Fitting a nanobody to a DUF503 domain protein

How can a binder cover a surface where acidic groups lie beside aromatic rings and leucines? Burying nonpolar groups is favorable, but stripping water from a charge has a cost. This is the problem posed by a patch of helix and strand on the DUF503 domain-containing protein from Tissierellia bacterium. All structures and effects on binding here are computed from modelled complexes, not measured.

Target sequence: MYSLTVKLTLFLPLSQSLKDKRRVRRAVIDRYQKKVLIKEVATQESWQSLTLGFALVSLRESDLYQQLDDLLYDITESGEVELQSRDFELVKL

Starting nanobody (VHH): QVQLVESGGGLVQAGGSLRLSCAASGFTSSIDRERWYRQAPGKEREWVAAISDLIDYAYYADSVKGRFTISRDNAKNTVYLQMNSLKPEDTAVYYCNVLTLDSRGRYSNYWGQGTQVTVSA

Predicted starting complex, target first:
């Protein structure tokens, strides 16, 4: 079994307030809530930065990288969310 | 016009090695992700390997992990698949696939013509 722990730092170019950020955060989290539990883990006071943490689990290592790659593709395709950084760590149990 | 040209396929004995190349030309958008797929006779096309700018990482199907390596030469706009310790089960047509992202956030998907790899026992 493999797990992939992920931290994403996202930039919200259209956000002008914490209210705008909360809308975007809710949209991202709700979009994936049936697949993965996502939490805001840093930058709570920033209205243009959204730092998300989550973990993925699979029997196959490649599934985790495909899921991460597809998630990043989906959340950035509209231009409302830009990826600033990504950190991840793979663990075999 | 956009072109993907695969090369390096051929006949090899089990345990041997081949290096496939995919030369990309005519792209006006940024290449986001490059992938290799393969299709054996009578089977569905299956994913083999990918190299991605989004996660800045190369990753592999379990069946080839440890034997195959994907790499990119940005100066030549060429992606390679180094295939070592080849098995008869690796016999297939290998396809290069490129995903591009334009300045409006639109993705476009491109396929090469394929190159035959045959691994004899």
């Amino acid at each position: 079994m493999y797990s992939l722990t992920v931290k994403l730092t996202l930039f919200l170019p259209l956000s002008q307030s914490l209210k705008d950020k909360r809308r975007v955060r809710r949209a991202v989290i709700d979009r994936y809530q049936k697949k993965v539990l996502i939490k805001e883990v840093a930058t709570q006071e920033s209205w243009q930065s959204l730092t998300l943490g989550f973990a993925l689990v699979s029997l196959r290592e490649s599934d985790l990288y495909q899921q991460l790659d597809d998630l990043l593709y989906d959340i950035t395709e509209s231009g409302e969310v830009e990826l600033q950084s990504r950190d991840f760590e793979l663990v075999k149990l | 016009q956009v072109q993907l040209v695969e090369s390096g396929g051929g006949l090899v004995q089990a345990g041997g090695s081949l290096r496939l190349s995919c030369a990309a030309s005519g792209f006006t958008s940024s290449i986001d992700r490059e992938r290799w797929y393969r299709q054996a006779p009578g089977k569905e096309r299956e994913w083999v390997a990918a190299i991605s700018d989004l996660i800045d990482y190369a990753y592999y199907a379990d069946s080839v992990k440890g034997r195959f390596t994907i790499s990119r030469d940005n100066a030549k706009n060429t992606v390679y698949l180094q295939m070592n310790s080849l098995k008869p089960e690796d016999t297939a047509v290998y396809y290069c696939n490129v995903l591009t992202l334009d300045s409006r956030g639109r993705y476009s998907n491109y396929w090469g013509q394929g190159t035959q790899v045959t691994v004899s026992a």

Numbering is sequential along each chain, not an antibody scheme. The starting design, which has no reliable placement on the target, is the first running best.

1. What does Y107->F in the binder's CDR3 do? Prediction: Binding is essentially unchanged. The tyrosine has no dependable contacts to compare, while phenylalanine, lacking the hydroxyl, rests against target Y73. That contact brings no clear advantage, and the starting design stays.

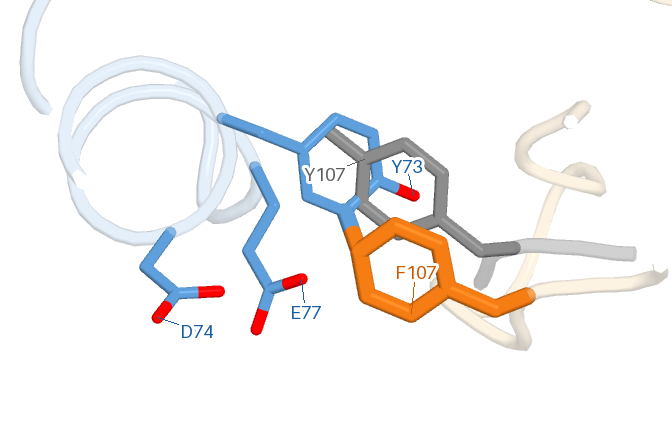
Y107->F beside target Y73, D74 and E77, with the old binder overlaid on the new pose, the old side chain gray, the new one orange and target residues blue. In every panel, a dashed line is a polar contact in that particular model; the text follows the consensus of the predictions, so the two can differ.

2. How does Y59->M in the binder's CDR2 fare? Prediction: Binding is reduced. A flexible thioether chain replaces an aromatic ring, but neither design docks convincingly, so contacts cannot explain the loss.

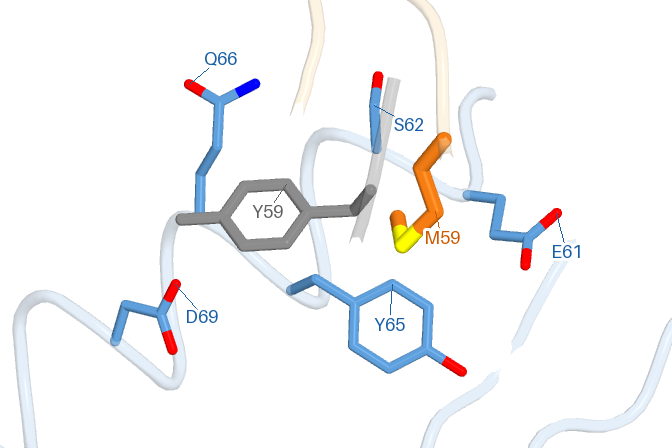
Y59->M with target E61, S62, Y65, Q66 and D69.

3. What follows from L54->E, also in CDR2? Prediction: This mutant has reduced binding. A carboxylate may be unwelcome near an acidic surface, though the binder's placement is uncertain both before and after.

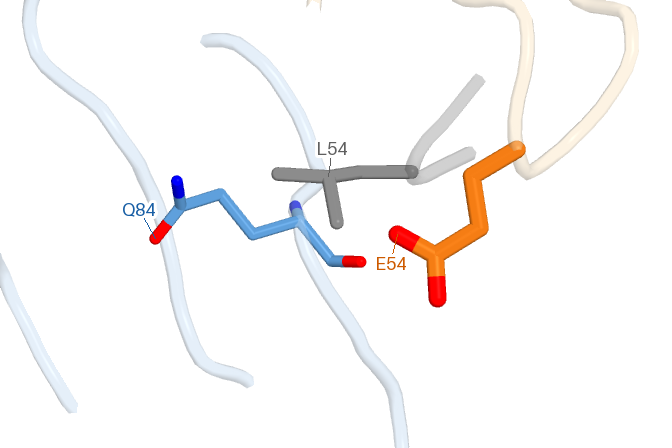
L54->E shown with target Q84.

4. What happens with R33->Y in the binder's CDR1? Prediction: The substitution reduces binding. It exchanges a positive charge for a neutral ring, and neither complex is defined well enough to show why that matters.

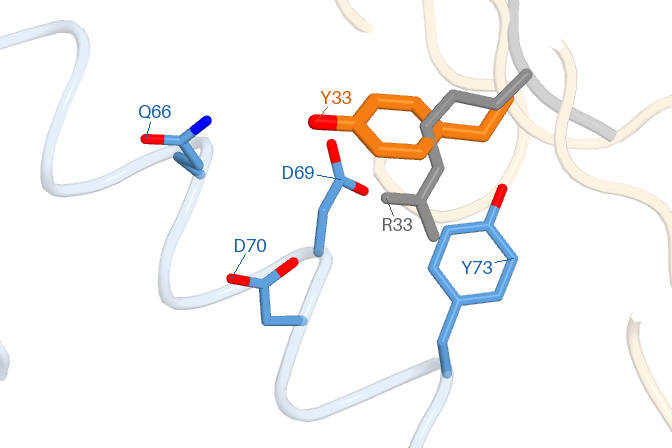
R33->Y with target Q66, D69, D70 and Y73.

5. And R33->H at the same position? Prediction: Binding is again reduced. Histidine is shorter than arginine and mostly uncharged, but there are still no trustworthy contacts to compare. The starting design remains the running best.

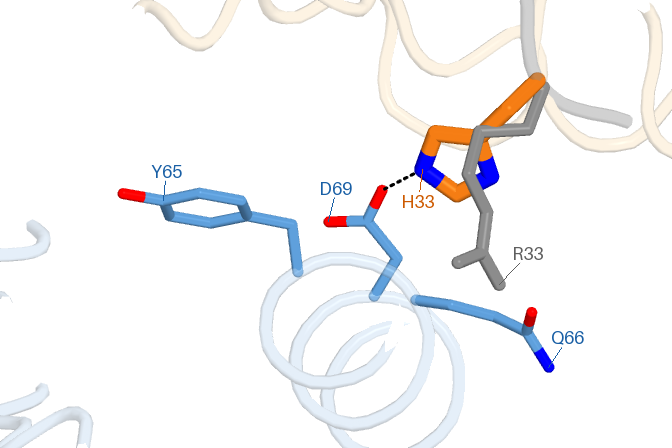
R33->H with target Y65, Q66 and D69, the old binder overlaid on the new pose.

6. What does Y59->W do in CDR2? Prediction: Binding is greatly improved. The previously unsettled binder now takes a defined position, with W59 lying against target S62, Y65, Q66 and D69. The broad indole probably covers these helical turns more fully than tyrosine or methionine can. This mutant becomes the running best.

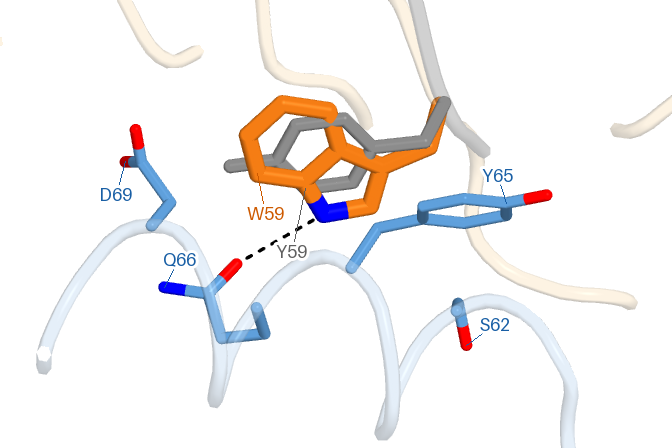
Y59->W with target S62, Y65, Q66 and D69.

7. How does D32->T in the binder's CDR1 fare? Prediction: It improves binding. D32 touches target Y73 and makes a backbone hydrogen bond with it, whereas T32 has no persistent contact. Elsewhere, binder Y107 gains packing against target T76. The gain may come from that contact or from removing a negative charge near an acidic site. T32 joins W59 in the running best.

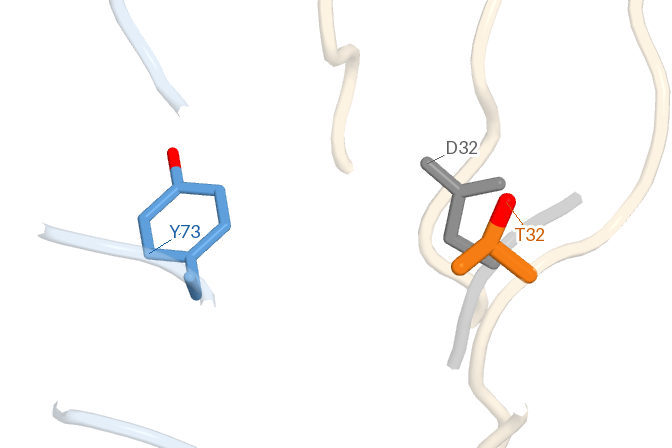
D32->T shown with target Y73.

8. What is the effect of S52->R in the binder's CDR2? Prediction: Binding is sharply reduced. Serine hydrogen-bonds to target D69, while the arginine mutant cannot be placed with confidence. Although its charge complements aspartate, arginine is probably too large for the space that serine occupies.

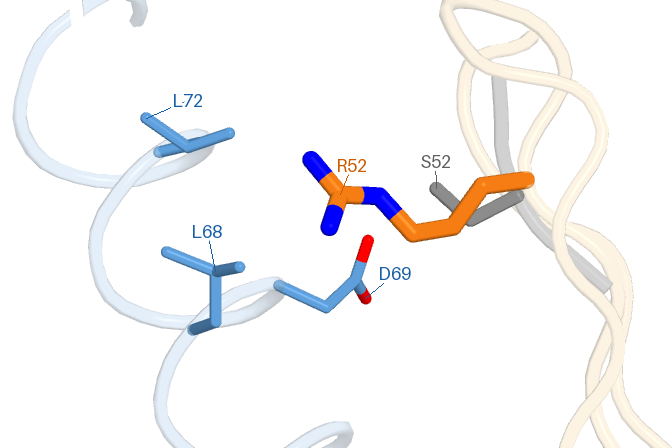
S52->R overlaid on the earlier design's pose, with target L68, D69 and L72.

9. What happens with R33->K in CDR1? Prediction: Binding is greatly reduced. Lysine keeps arginine's salt bridges to target D69 and D70. However, binder R35 loses its own bridges to those aspartates, and binder D53 loses a backbone hydrogen bond to target R86. Arginine's reach and flat guanidinium group may support a wider network that charge alone cannot hold together.

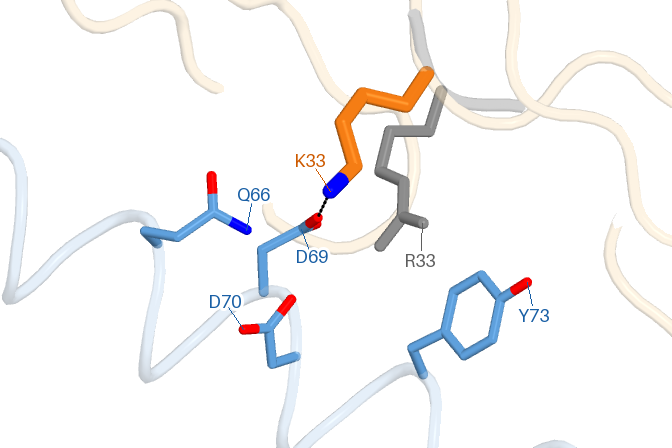
R33->K with target Q66, D69, D70 and Y73.

10. What does I55->L in the binder's CDR2 do? Prediction: This mutant shows improved binding. Isoleucine contacts target Y65, L68 and D69; leucine keeps Y65 and L68 but trades D69 for L72 and F88. Branching farther from the backbone seems to suit this hydrophobic patch. Binder T32 also gains packing and hydrogen bonds with target Y73, while binder D53 gives up its backbone bond to target R86. L55 is carried forward in the running best.

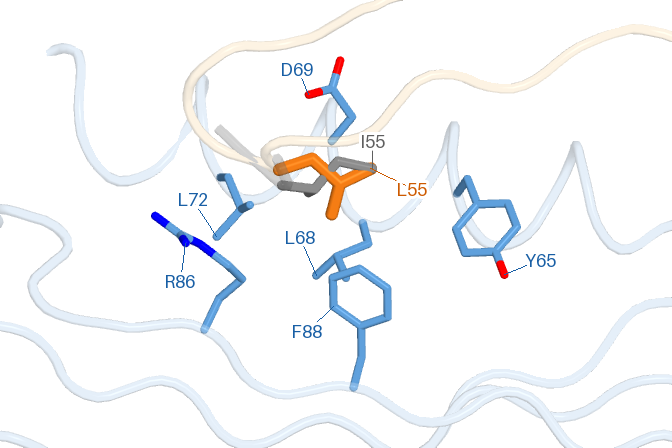
I55->L with target Y65, L68, D69, L72, R86 and F88.

11. How does the neighboring substitution L54->Y fare? Prediction: A large reduction in binding follows. Both side chains meet target L72, Y73 and L83, and the backbone bond to target R86 persists. Tyrosine adds a hydrogen bond to target T76, but binder positions 53 and 54 lose their backbone bonds to target Y73. Binder L55 leaves target L72, touching D69 and making a backbone bond to R86 instead. The bulkier ring probably nudges the loop out of its better fit.

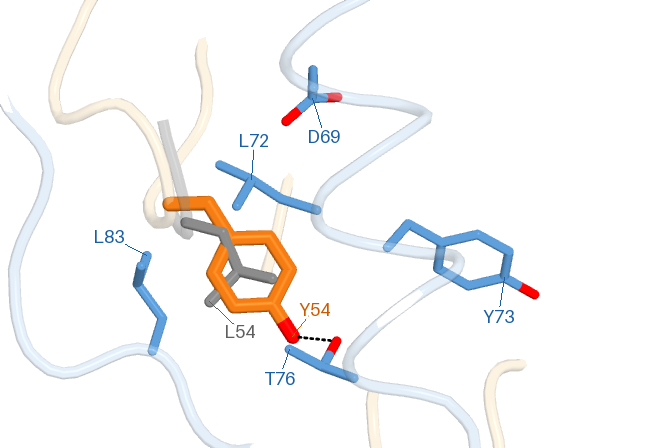
L54->Y with target D69, L72, Y73, T76 and L83.

12. What follows from W59->A in CDR2? Prediction: Binding is strongly reduced. Tryptophan covers target S62, Y65, Q66 and D69 and hydrogen-bonds to Q66. With only a methyl group here, the binder no longer has a dependable pose, which suggests that the indole serves as an anchor.

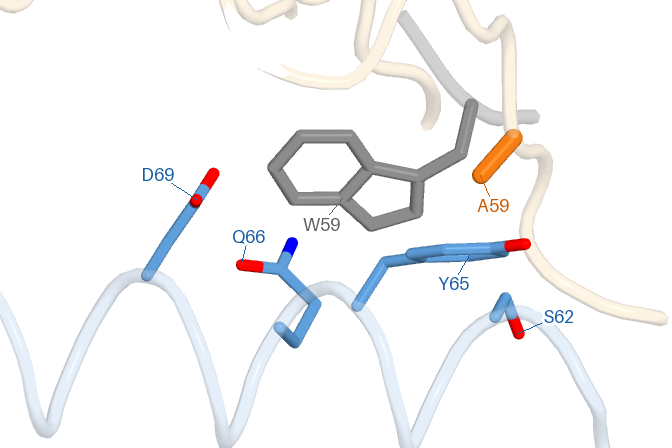
W59->A with target S62, Y65, Q66 and D69.

13. What is the effect of Y107->K in CDR3? Prediction: The substitution greatly reduces binding. Tyrosine lies across target Y73, T76 and E77 and hydrogen-bonds to T76. Of these, lysine keeps only Y73, while adding a salt bridge to target D74. Binder T32 loses its hydrogen bonds to target Y73, and binder R33 its packing on that ring. The new bridge, even with added contacts from binder D53, L55 and T100, apparently cannot compensate.

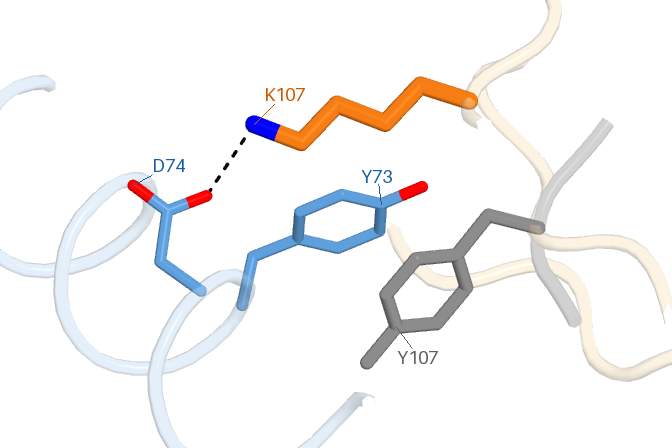
Y107->K with target Y73 and D74, the old binder overlaid on the new pose.

14. And Y107->T? Prediction: Binding is reduced. Threonine only grazes target Y73 and loses tyrosine's contacts with T76 and E77. It offers a hydroxyl but probably lacks the reach. Phenylalanine's neutral result also points to the ring as the useful part, although that comparison comes from the poorly placed starting design.

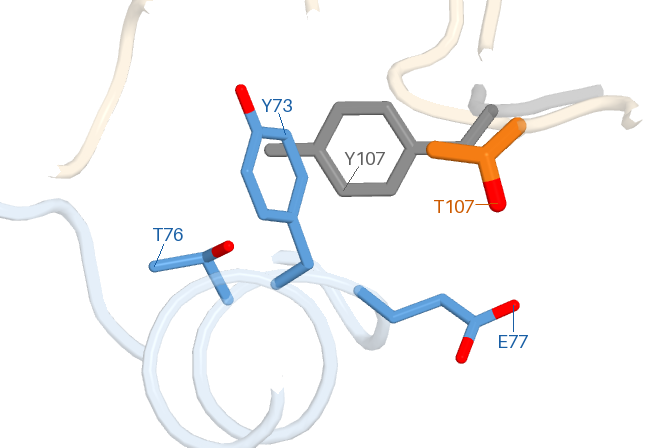
Y107->T with target Y73, T76 and E77.

15. What does R35->T in the binder's CDR1 do? Prediction: This mutant's binding is far reduced. Arginine leans on target Q66 and pairs with D69 and D70, while threonine makes no lasting contact. Binder R33 and D53 also lose contacts with target Y73, and binder W59 loses its hydrogen bond to target Q66. A new salt bridge between binder D56 and target R86 seems a poor exchange for that network.

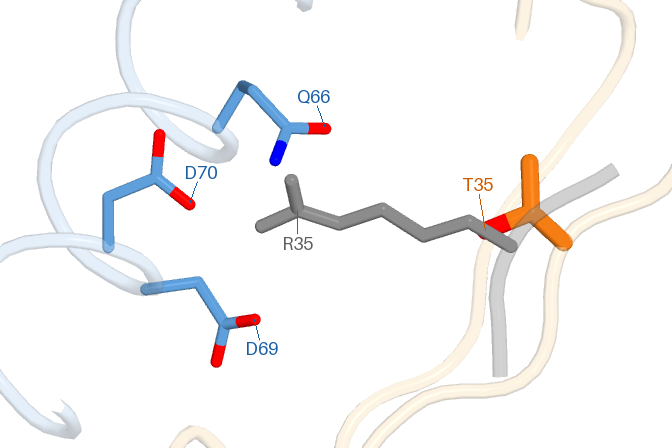
R35->T with target Q66, D69 and D70.

16. How does R33->I in CDR1 fare? Prediction: Binding is steeply reduced. Arginine forms salt bridges with target D69 and D70 and rests against Y73, whereas the isoleucine mutant has no credible docking position. A short, branched hydrocarbon presumably leaves the aspartates without an important partner.

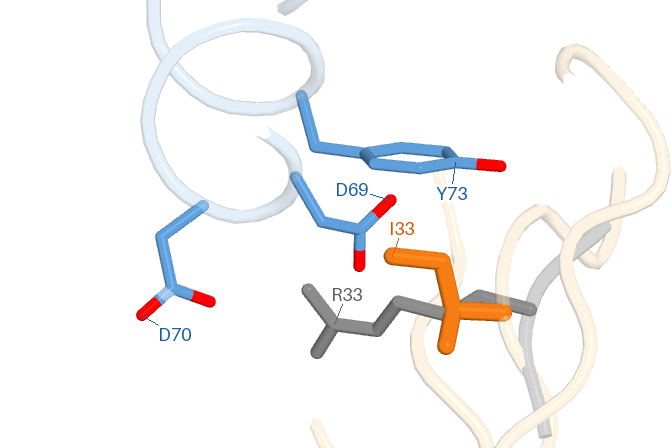
R33->I overlaid on the earlier design's pose, with target D69, D70 and Y73.

The best design overall is mutant 10, which combines D32->T, I55->L and Y59->W. Its predicted binding is greatly improved over the start, and its interface is modelled with confidence.

Final sequence: QVQLVESGGGLVQAGGSLRLSCAASGFTSSITRERWYRQAPGKEREWVAAISDLLDYAWYADSVKGRFTISRDNAKNTVYLQMNSLKPEDTAVYYCNVLTLDSRGRYSNYWGQGTQVTVSA

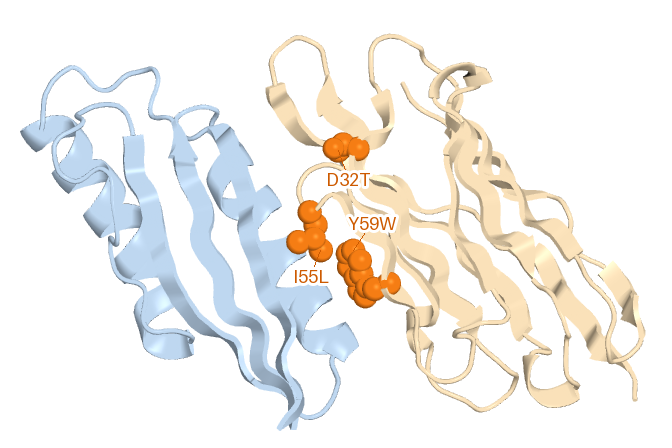
The whole final complex, with the target pale blue, the binder pale orange and the side chains that differ from the start as orange spheres.

What does this target want from a binder? At target D69 and D70, the predictions favor arginines at binder positions 33 and 35, with a small hydrogen-bonding serine at 52. They favor tryptophan at binder 59 to cover the target helix from S62 to D69. Leucines suit binder 54 and 55, which together meet target Y65, L68, L72, Y73, L83 and F88. Around target Y73, neutral threonine is preferred to aspartate at binder 32, and an aromatic side chain at binder 107 extends the interface to target T76 and E77. Binder W47, Y57, K65 and L99 also touch the target, but their importance is untested.

The predictions argue against shrinking binder 59 or 107, putting bulky residues at 52 or 54, introducing glutamate at 54 or lysine at 107, and giving up either arginine, even for lysine at 33. They favor preserving the surrounding contacts over gaining a new salt bridge or hydrogen bond at their expense.